User: Which surface of the target does this minibinder cover? The target is the ribonuclease P protein component from Actinomycetes, and the binder has 92 residues.

Target sequence: MVVHLATRDDETARGARAGFIVSKAVGPAVTRNKVKRRLRHLAAPRLAGWPNGTDVVVRALPAAATISFQRLSRDVDEALAILSRSRRC

Starting binder: HHKKKLTLYAVIWIDENEEGDADVYIRIFIEEKTKKGPELVFEMSLKMIMPPDDKKTKKKAKKIAKKLAKAIAKKYKEKGLADEMDIVVVQQ

Predicted structure:
């Protein structure tokens, strides 16, 4: 799983949000929608308390189609922890 | 001989602003496939203000993102920075 960080203008003072990339390499549409739904469910509560105007882009690797929800949850936690450390604070 | 394979991801967010118009964000990042996995080699963001968020605005934003992605990919290939460049456009 690959994650990227971007920022919005401060004038839009909204919370943090995630966007998702689940390409055709992950599988057919049904599988891609399942992966996206799982990632959205995992990311939303974990971004609470992040700075306003923070956008996080989560790109699923093909393995996301077949791993357990528990494994996916750990992967999300690890990726977000890395991003949190790469911010200056 | 190793081929340098890059993938450009263009991600589109559309938000309604206070005037009722659309704030359109196009976020571009290019990843290189390496032995250690994907590596980020380029990123940029673009913000535009467009008419209210409707079907026409969404379609135009996607067209703009695709054109920008193609222009960047063409430049990378012309400069020898990539042997292959795939483009993926996603609207949130």
């Amino acid at each position: 799983m690959v994650v990227h960080l971007a920022t919005r203008d401060d004038e839009t003072a909204r919370g943090a949000r995630a966007g998702f990339i689940v390409s055709k390499a992950v599988g057919p549409a049904v599988t891609r929608n399942k992966v996206k739904r799982r990632l959205r469910h995992l990311a939303a509560p974990r971004l609470a308390g992040w700075p306003n105007g923070t956008d996080v882009v989560v790109r699923a690797l093909p393995a996301a189609a077949t791993i357990s929800f528990q494994r996916l949850s750990r992967d999300v936690d690890e990726a977000l922890a890395i991003l949190s450390r790469s911010r200056r604070c | 001989h190793h081929k340098k394979k890059l993938t450009l991801y263009a991600v589109i967010w559309i938000d309604e602003n206070e005037e009722g118009d659309a704030d359109v964000y196009i976020r571009i990042f290019i990843e290189e496939k390496t032995k250690k996995g994907p590596e980020l080699v380029f990123e940029m963001s673009l913000k535009m203000i467009m008419p209210p968020d409707d079907k026409k605005t969404k379609k135009k934003a996607k067209k703009i993102a695709k054109k920008l992605a193609k222009a960047i990919a063409k430049k990378y290939k012309e400069k020898g920075l990539a042997d292959e460049m795939d483009i993926v456009v996603v609207q949130q």

Expert: It covers a face of the target's β-strands and the loops at their edge, where hydrophobic side chains lie among charged ones. All structures and binding effects described here are computed predictions, and none is a measurement.

The binder meets this face with its own strands. Its Y9, V11 and V90 gather around the target's I21, while its W13 and F29 rest against the target's V57. Salt bridges join binder D15 to target R17, binder R27 to target D55, and binder E31 to target R59. Each candidate is compared with the template, meaning the best design so far.

User: What does E18→N/M48→L do to the starting binder?

Expert: Predicted binding is stronger, and this candidate becomes the template. Position 18 is in a binder loop and position 48 in the third strand. Neither has a lasting contact with the target before or after, so the contacts don't explain the gain, and neither swap can be credited alone.

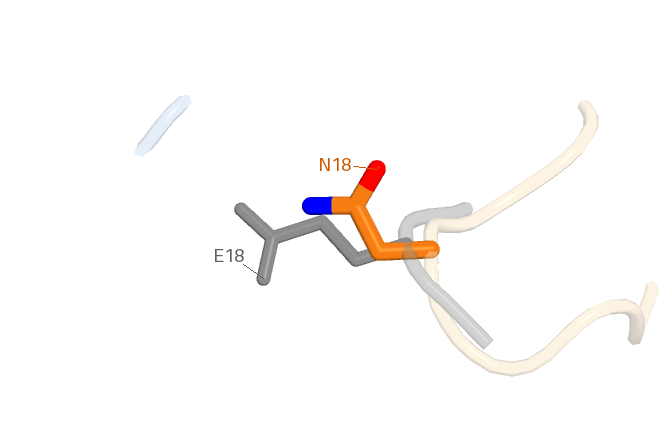
The binder's E18→N swap, old side chain gray and new one orange, with no target residue near enough to appear in blue. Here and below, any dashes link polar atoms that lie close in one sampled model; the discussion ignores those that don't recur across predictions.

User: What about V88→E, in the fourth strand?

Expert: This candidate is more likely to bind, by the model. Valine has no regular partner on the target, whereas glutamate lies against the target's S23 and hydrogen-bonds to it. The longer, polar side chain probably helps by reaching a loop residue that valine cannot engage. E88 joins the template.

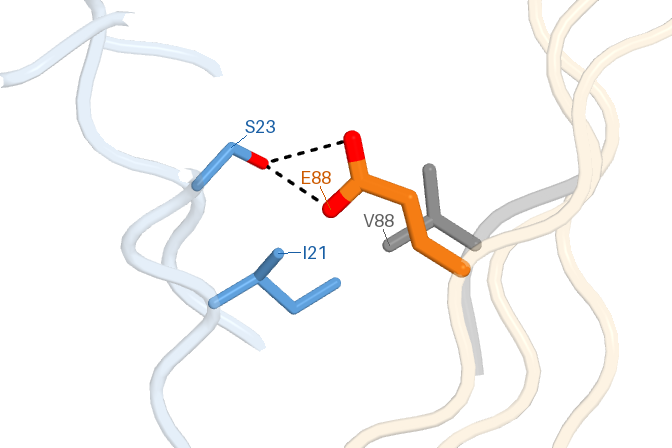
The binder's V88→E swap beside target I21 and S23.

User: How does R27→I/E88→K fare?

Expert: Predicted binding is far weaker, so the template stays. In the binder's second strand, R27 forms a salt bridge with target D55 and a hydrogen bond to the backbone of target T7. Isoleucine still touches the target's A6 and D55 but can make neither polar link. K88 also gives up target S23, so either swap could be responsible.

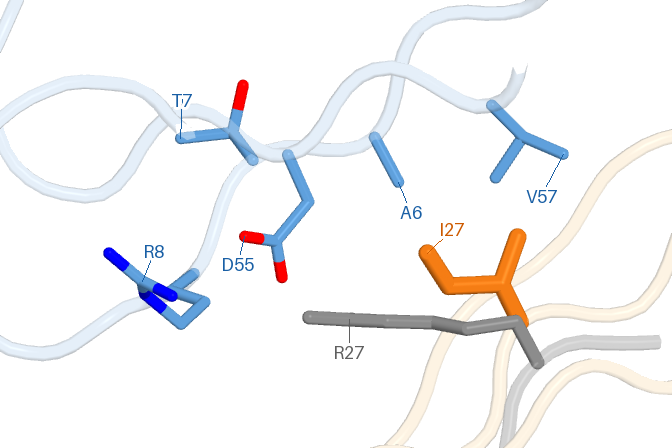
The binder's R27→I swap with target A6, T7, R8, D55 and V57.

User: And F29→Y, in the second strand?

Expert: Predicted binding is essentially unchanged. Tyrosine sits against the target's H4 and V57 as phenylalanine does, and its hydroxyl finds no hydrogen-bond partner on the target. Binder W13 picks up a contact with target A18, to no evident benefit. Either ring seems to serve, and the template keeps F29.

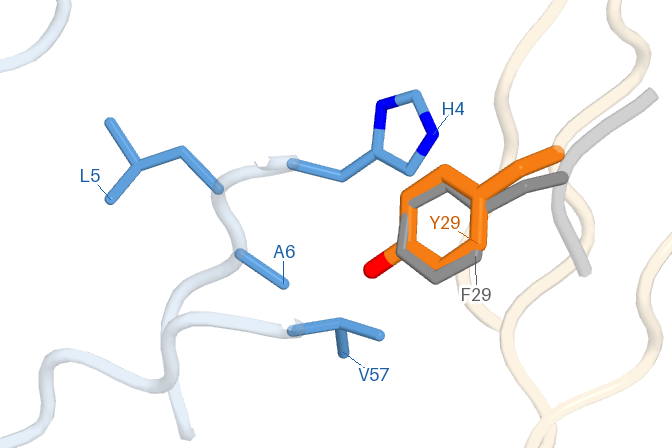
The binder's F29→Y swap with target H4, L5, A6 and V57.

User: What happens with Y9→D/L40→N?

Expert: The model makes this candidate much less likely to bind, and it is dropped. Y9, in the binder's first strand, lies against target I21 and R59 and hydrogen-bonds to that arginine. Aspartate still touches I21 and forms a salt bridge with R59, while N40, in the third strand, retains leucine's contact with target H4. Elsewhere, binder V90 leaves target I21 and binder E88 loses its hydrogen bond to target S23. A new charge pair may be poor compensation for less hydrophobic surface, though the swaps can't be separated.

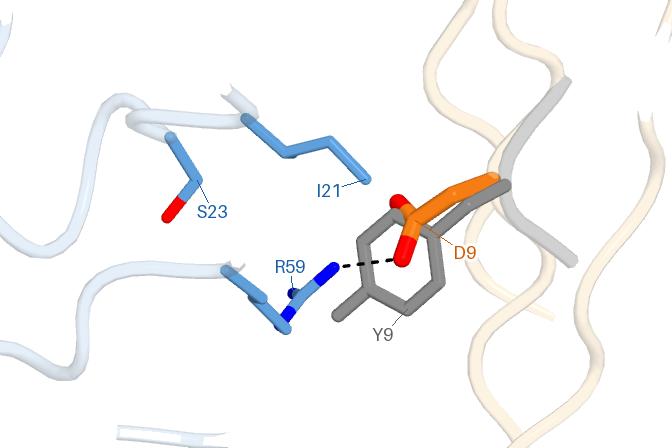
The binder's Y9→D swap with target I21, S23 and R59.

User: What does E43→L do, in the third strand?

Expert: It greatly weakens predicted binding and is not kept. Glutamate only grazes target L5, and leucine has no consistent contact, so the position itself explains little. Farther away, binder E31 loses its hold on target H4, hydrogen bond included, and binder P38 comes off target V2. That suggests an indirect effect on how this edge of the binder sits.

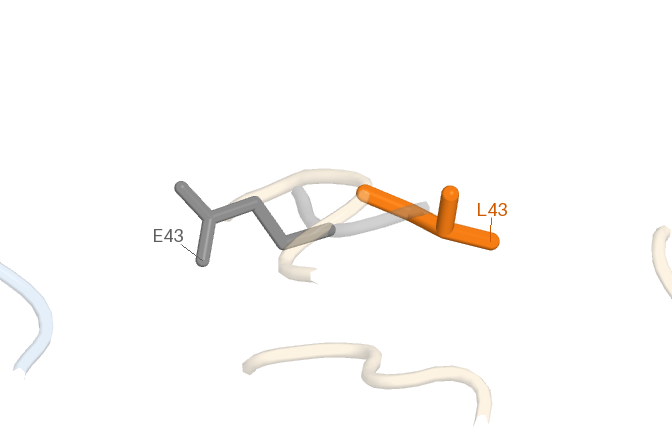
The binder's E43→L swap, with the old binder overlaid on the new pose and no target residue near enough to draw.

User: How about W13→E/R27→Y?

Expert: This candidate is far less likely to bind, by the model, and the template stands. W13, in the binder's first strand, normally spreads across target R17, G19, D55 and V57, next to where binder R27 pairs with D55. The prediction gives no reliable placement for the altered binder, so its contacts are unknown. Removing both a broad ring and a positive charge, while adding an acid near D55, plausibly undermines this patch.

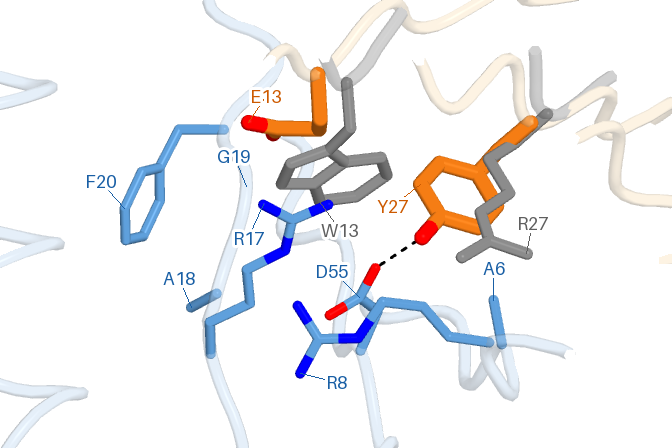
The binder's W13→E/R27→Y swaps with target A6, R8, R17, G19 and D55.

User: What comes of E31→L/L40→K?

Expert: Predicted binding is much weaker, and neither swap is kept. In the template, second-strand E31 hydrogen-bonds to target H4 and pairs with target R59, while L40 also leans on H4. This candidate cannot be placed with confidence either. Leucine lacks glutamate's polar group, and lysine brings positive charge toward a histidine and an arginine, so both swaps may contribute.

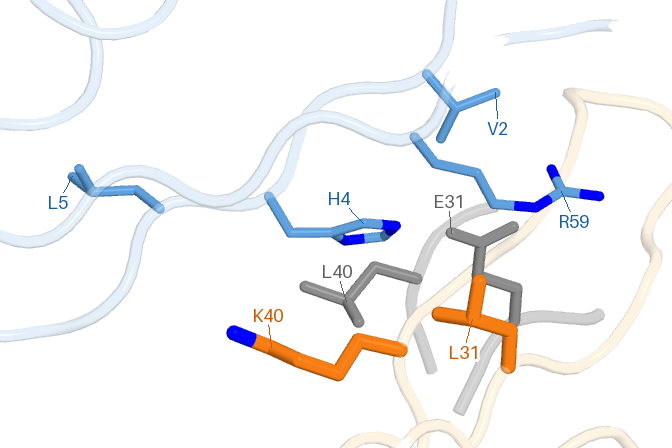
The binder's E31→L/L40→K swaps with target V2, H4, L5 and R59.

User: And Y9→L/R27→V?

Expert: By the model, binding is far less likely, so the template is unchanged. L9 still touches target I21 and R59 but lacks tyrosine's hydrogen bond. V27 only brushes target A6, giving up arginine's links to target T7 and D55. Binder E88 also loses its hydrogen bond to target S23, although binder V11 gains contact with target V57. Hydrophobic contact apparently doesn't make up for the missing polar links.

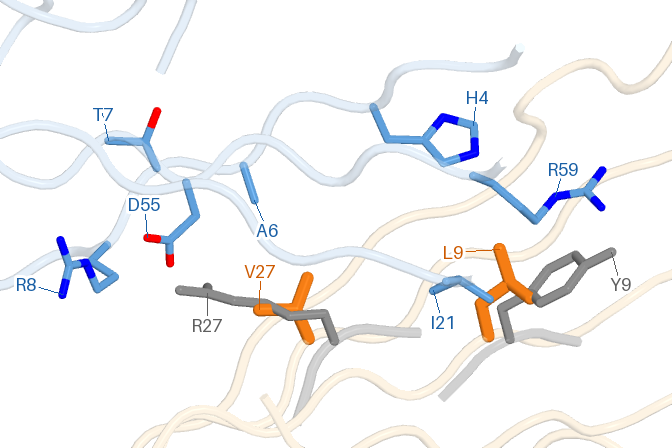
The binder's Y9→L/R27→V swaps with target A6, T7, I21, D55 and R59.

User: What does W13→Y do by itself?

Expert: Predicted binding becomes far weaker, and W13 stays. Tyrosine reaches the same target residues, R17, G19, D55 and V57, and even adds a hydrogen bond to the G19 backbone, while binder E88 loses its bond to target S23. These contacts don't readily explain so large a drop. Tryptophan's larger ring may cover the surface over the glycine more completely.

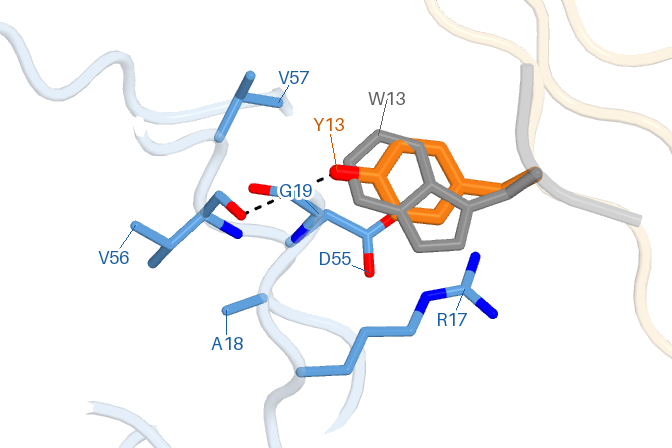
The binder's W13→Y swap with target R17, A18, G19, D55 and V57.

User: How does P38→Y fare, in the third strand?

Expert: It strengthens predicted binding, and Y38 is carried forward. Proline touches only the target's V2, whereas tyrosine keeps that contact and extends to the target's L61. The likely benefit is a ring large enough to span these hydrophobic side chains.

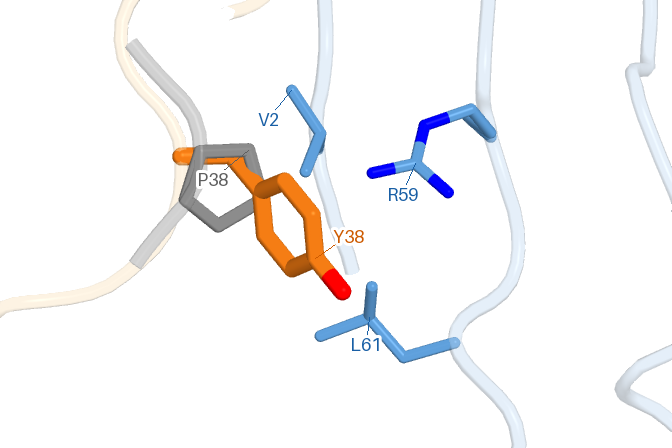
The binder's P38→Y swap with target V2, R59 and L61.

User: What about F29→S/E31→L?

Expert: The model rates this candidate much less likely to bind, and it is set aside. Serine removes the ring that covers target H4 and V57, and leucine removes the carboxylate that engages target H4 and R59. No dependable arrangement of the complex emerges, so new contacts can't be described. Both candidates carrying L31 fare badly, but each includes another swap.

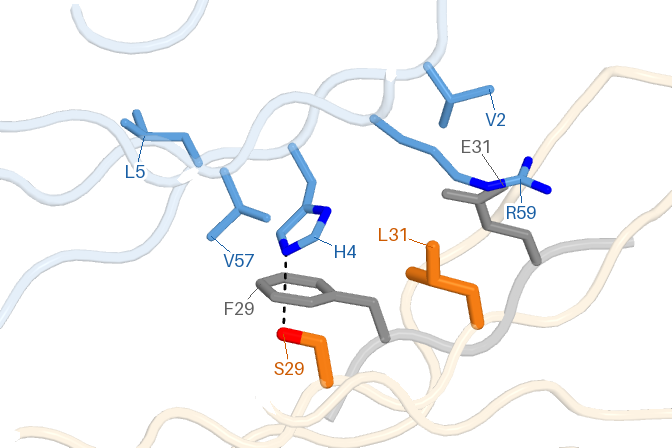
The binder's F29→S/E31→L swaps with target V2, H4, L5, V57 and R59.

User: What is the result of R27→M/Y38→F?

Expert: Much weaker predicted binding, so the template holds. Methionine touches target A6 and V57 but loses arginine's links to target T7 and D55. The template's salt bridge from binder K47 to target D9 also disappears. F38 keeps target V2 and L61 and adds R59, which makes position 27 the likelier cause, though this pair doesn't isolate it.

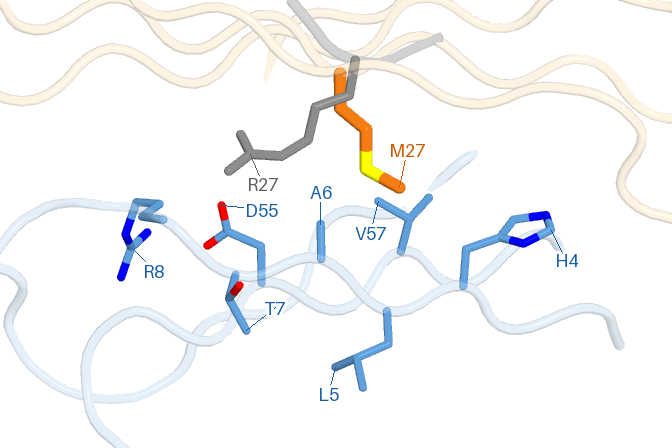
The binder's R27→M swap with target A6, T7, D55 and V57.

User: And Y38→E?

Expert: This candidate is less likely to bind, by the model, and Y38 remains. Glutamate only skims target V2, R59 and L61, and forms no salt bridge with the arginine. Losing the ring's firmer contact with V2 and L61 fits the idea that this spot favors hydrophobic bulk.

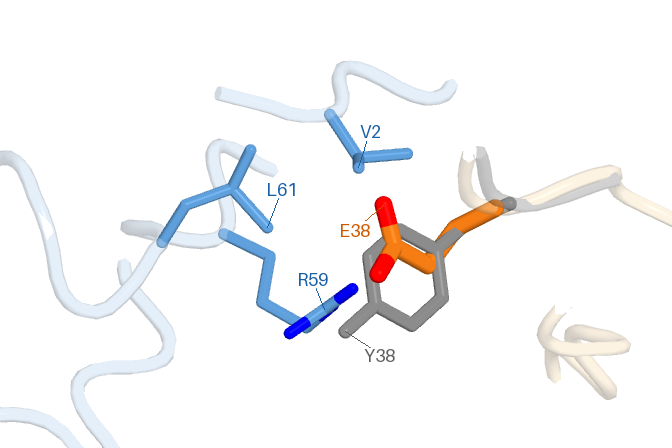
The binder's Y38→E swap with target V2, R59 and L61.

User: What happens with N18→G/Y25→H?

Expert: Predicted binding is weaker, and both swaps are discarded. Glycine loses the loop asparagine's faint contact with target T12. In the second strand, histidine rests against target R8 as tyrosine does. Binder R27, however, sits less snugly on target D55 and comes near the positive charge of R8. That disturbance or a more flexible loop could account for the loss.

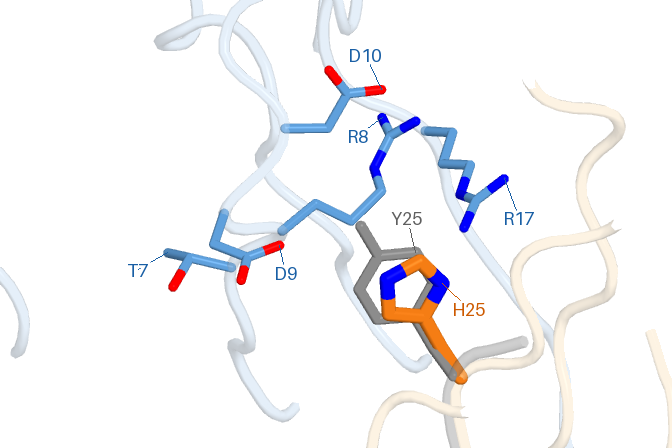
The binder's Y25→H swap with target T7, R8, D9, D10 and R17.

User: What does R27→K do alone?

Expert: It makes binding less likely, by the model, so R27 stays. Lysine keeps the hydrogen bond to the target's T7 backbone but loses the contact with target A6 and the salt bridge to target D55. Binder K47 switches from target D9 to D10, and binder Y25 gains a hydrogen bond to D10. Positive charge alone seems insufficient: arginine's longer reach and broad guanidinium group probably let it engage T7 and D55 together.

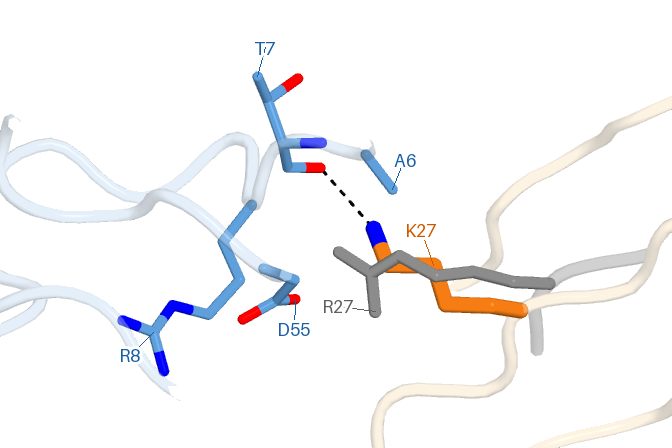
The binder's R27→K swap with target A6, T7, R8 and D55.

User: How about T7→N/E43→S in the binder?

Expert: Predicted binding is stronger, and this candidate becomes the template. Binder position 7, in the first strand, has no persistent target contact with either side chain, and S43 loses glutamate's light touch on target L5. The contacts don't explain the gain or show which swap supplies it. Since leucine at 43 fares so poorly, simply removing that charge is not a sufficient explanation.

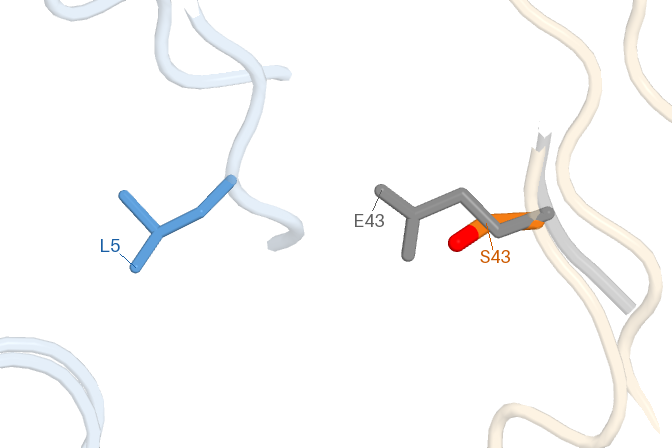
The binder's E43→S swap beside target L5.

User: Which design is best overall?

Expert: The one carrying T7→N/E18→N/P38→Y/E43→S/M48→L/V88→E. Its predicted binding is far stronger than the starting binder's, and its interface is modelled with confidence.

Final binder: HHKKKLNLYAVIWIDENNEGDADVYIRIFIEEKTKKGYELVFSMSLKLIMPPDDKKTKKKAKKIAKKLAKAIAKKYKEKGLADEMDIEVVQQ

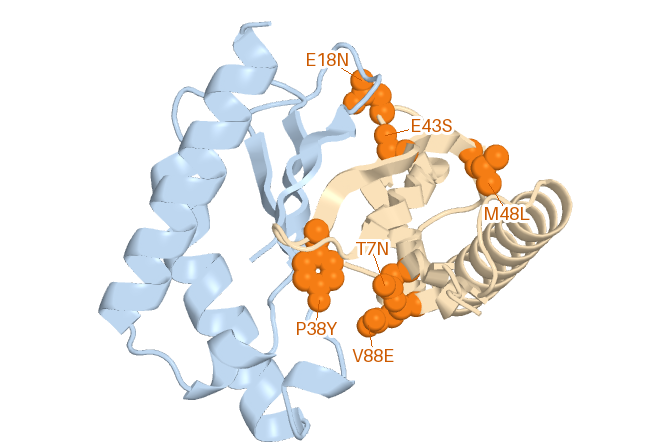
The whole final complex, with the target pale blue, the binder pale orange and side chains that differ from the start as orange spheres.

User: What does this target want from a binder?

Expert: The predictions favor aromatic cover over the target's strands, combined with well-placed polar links. The preferred binder rings are tryptophan at 13 over target G19 and V57, phenylalanine or tyrosine at 29 against target H4 and V57, and tyrosine at 38 across target V2 and L61. The preferred polar residues are arginine at 27 for target T7 and D55, and glutamate at 88 for target S23.

Binder Y9, Y25, E31 and L40 also look worth keeping, though that evidence comes from paired swaps. Binder V11 and V90 cover target I21, binder D15 pairs with target R17, and binder Q92 hydrogen-bonds to the target's F20 backbone, but no swap tests them.

The predictions disfavor shrinking W13, replacing R27 even with lysine, and putting glutamate at 38 or leucine at 43. They also suggest caution about trading a large ring for a new hydrogen bond or salt bridge, since candidates that do so at binder positions 9 and 13 have far weaker predicted binding.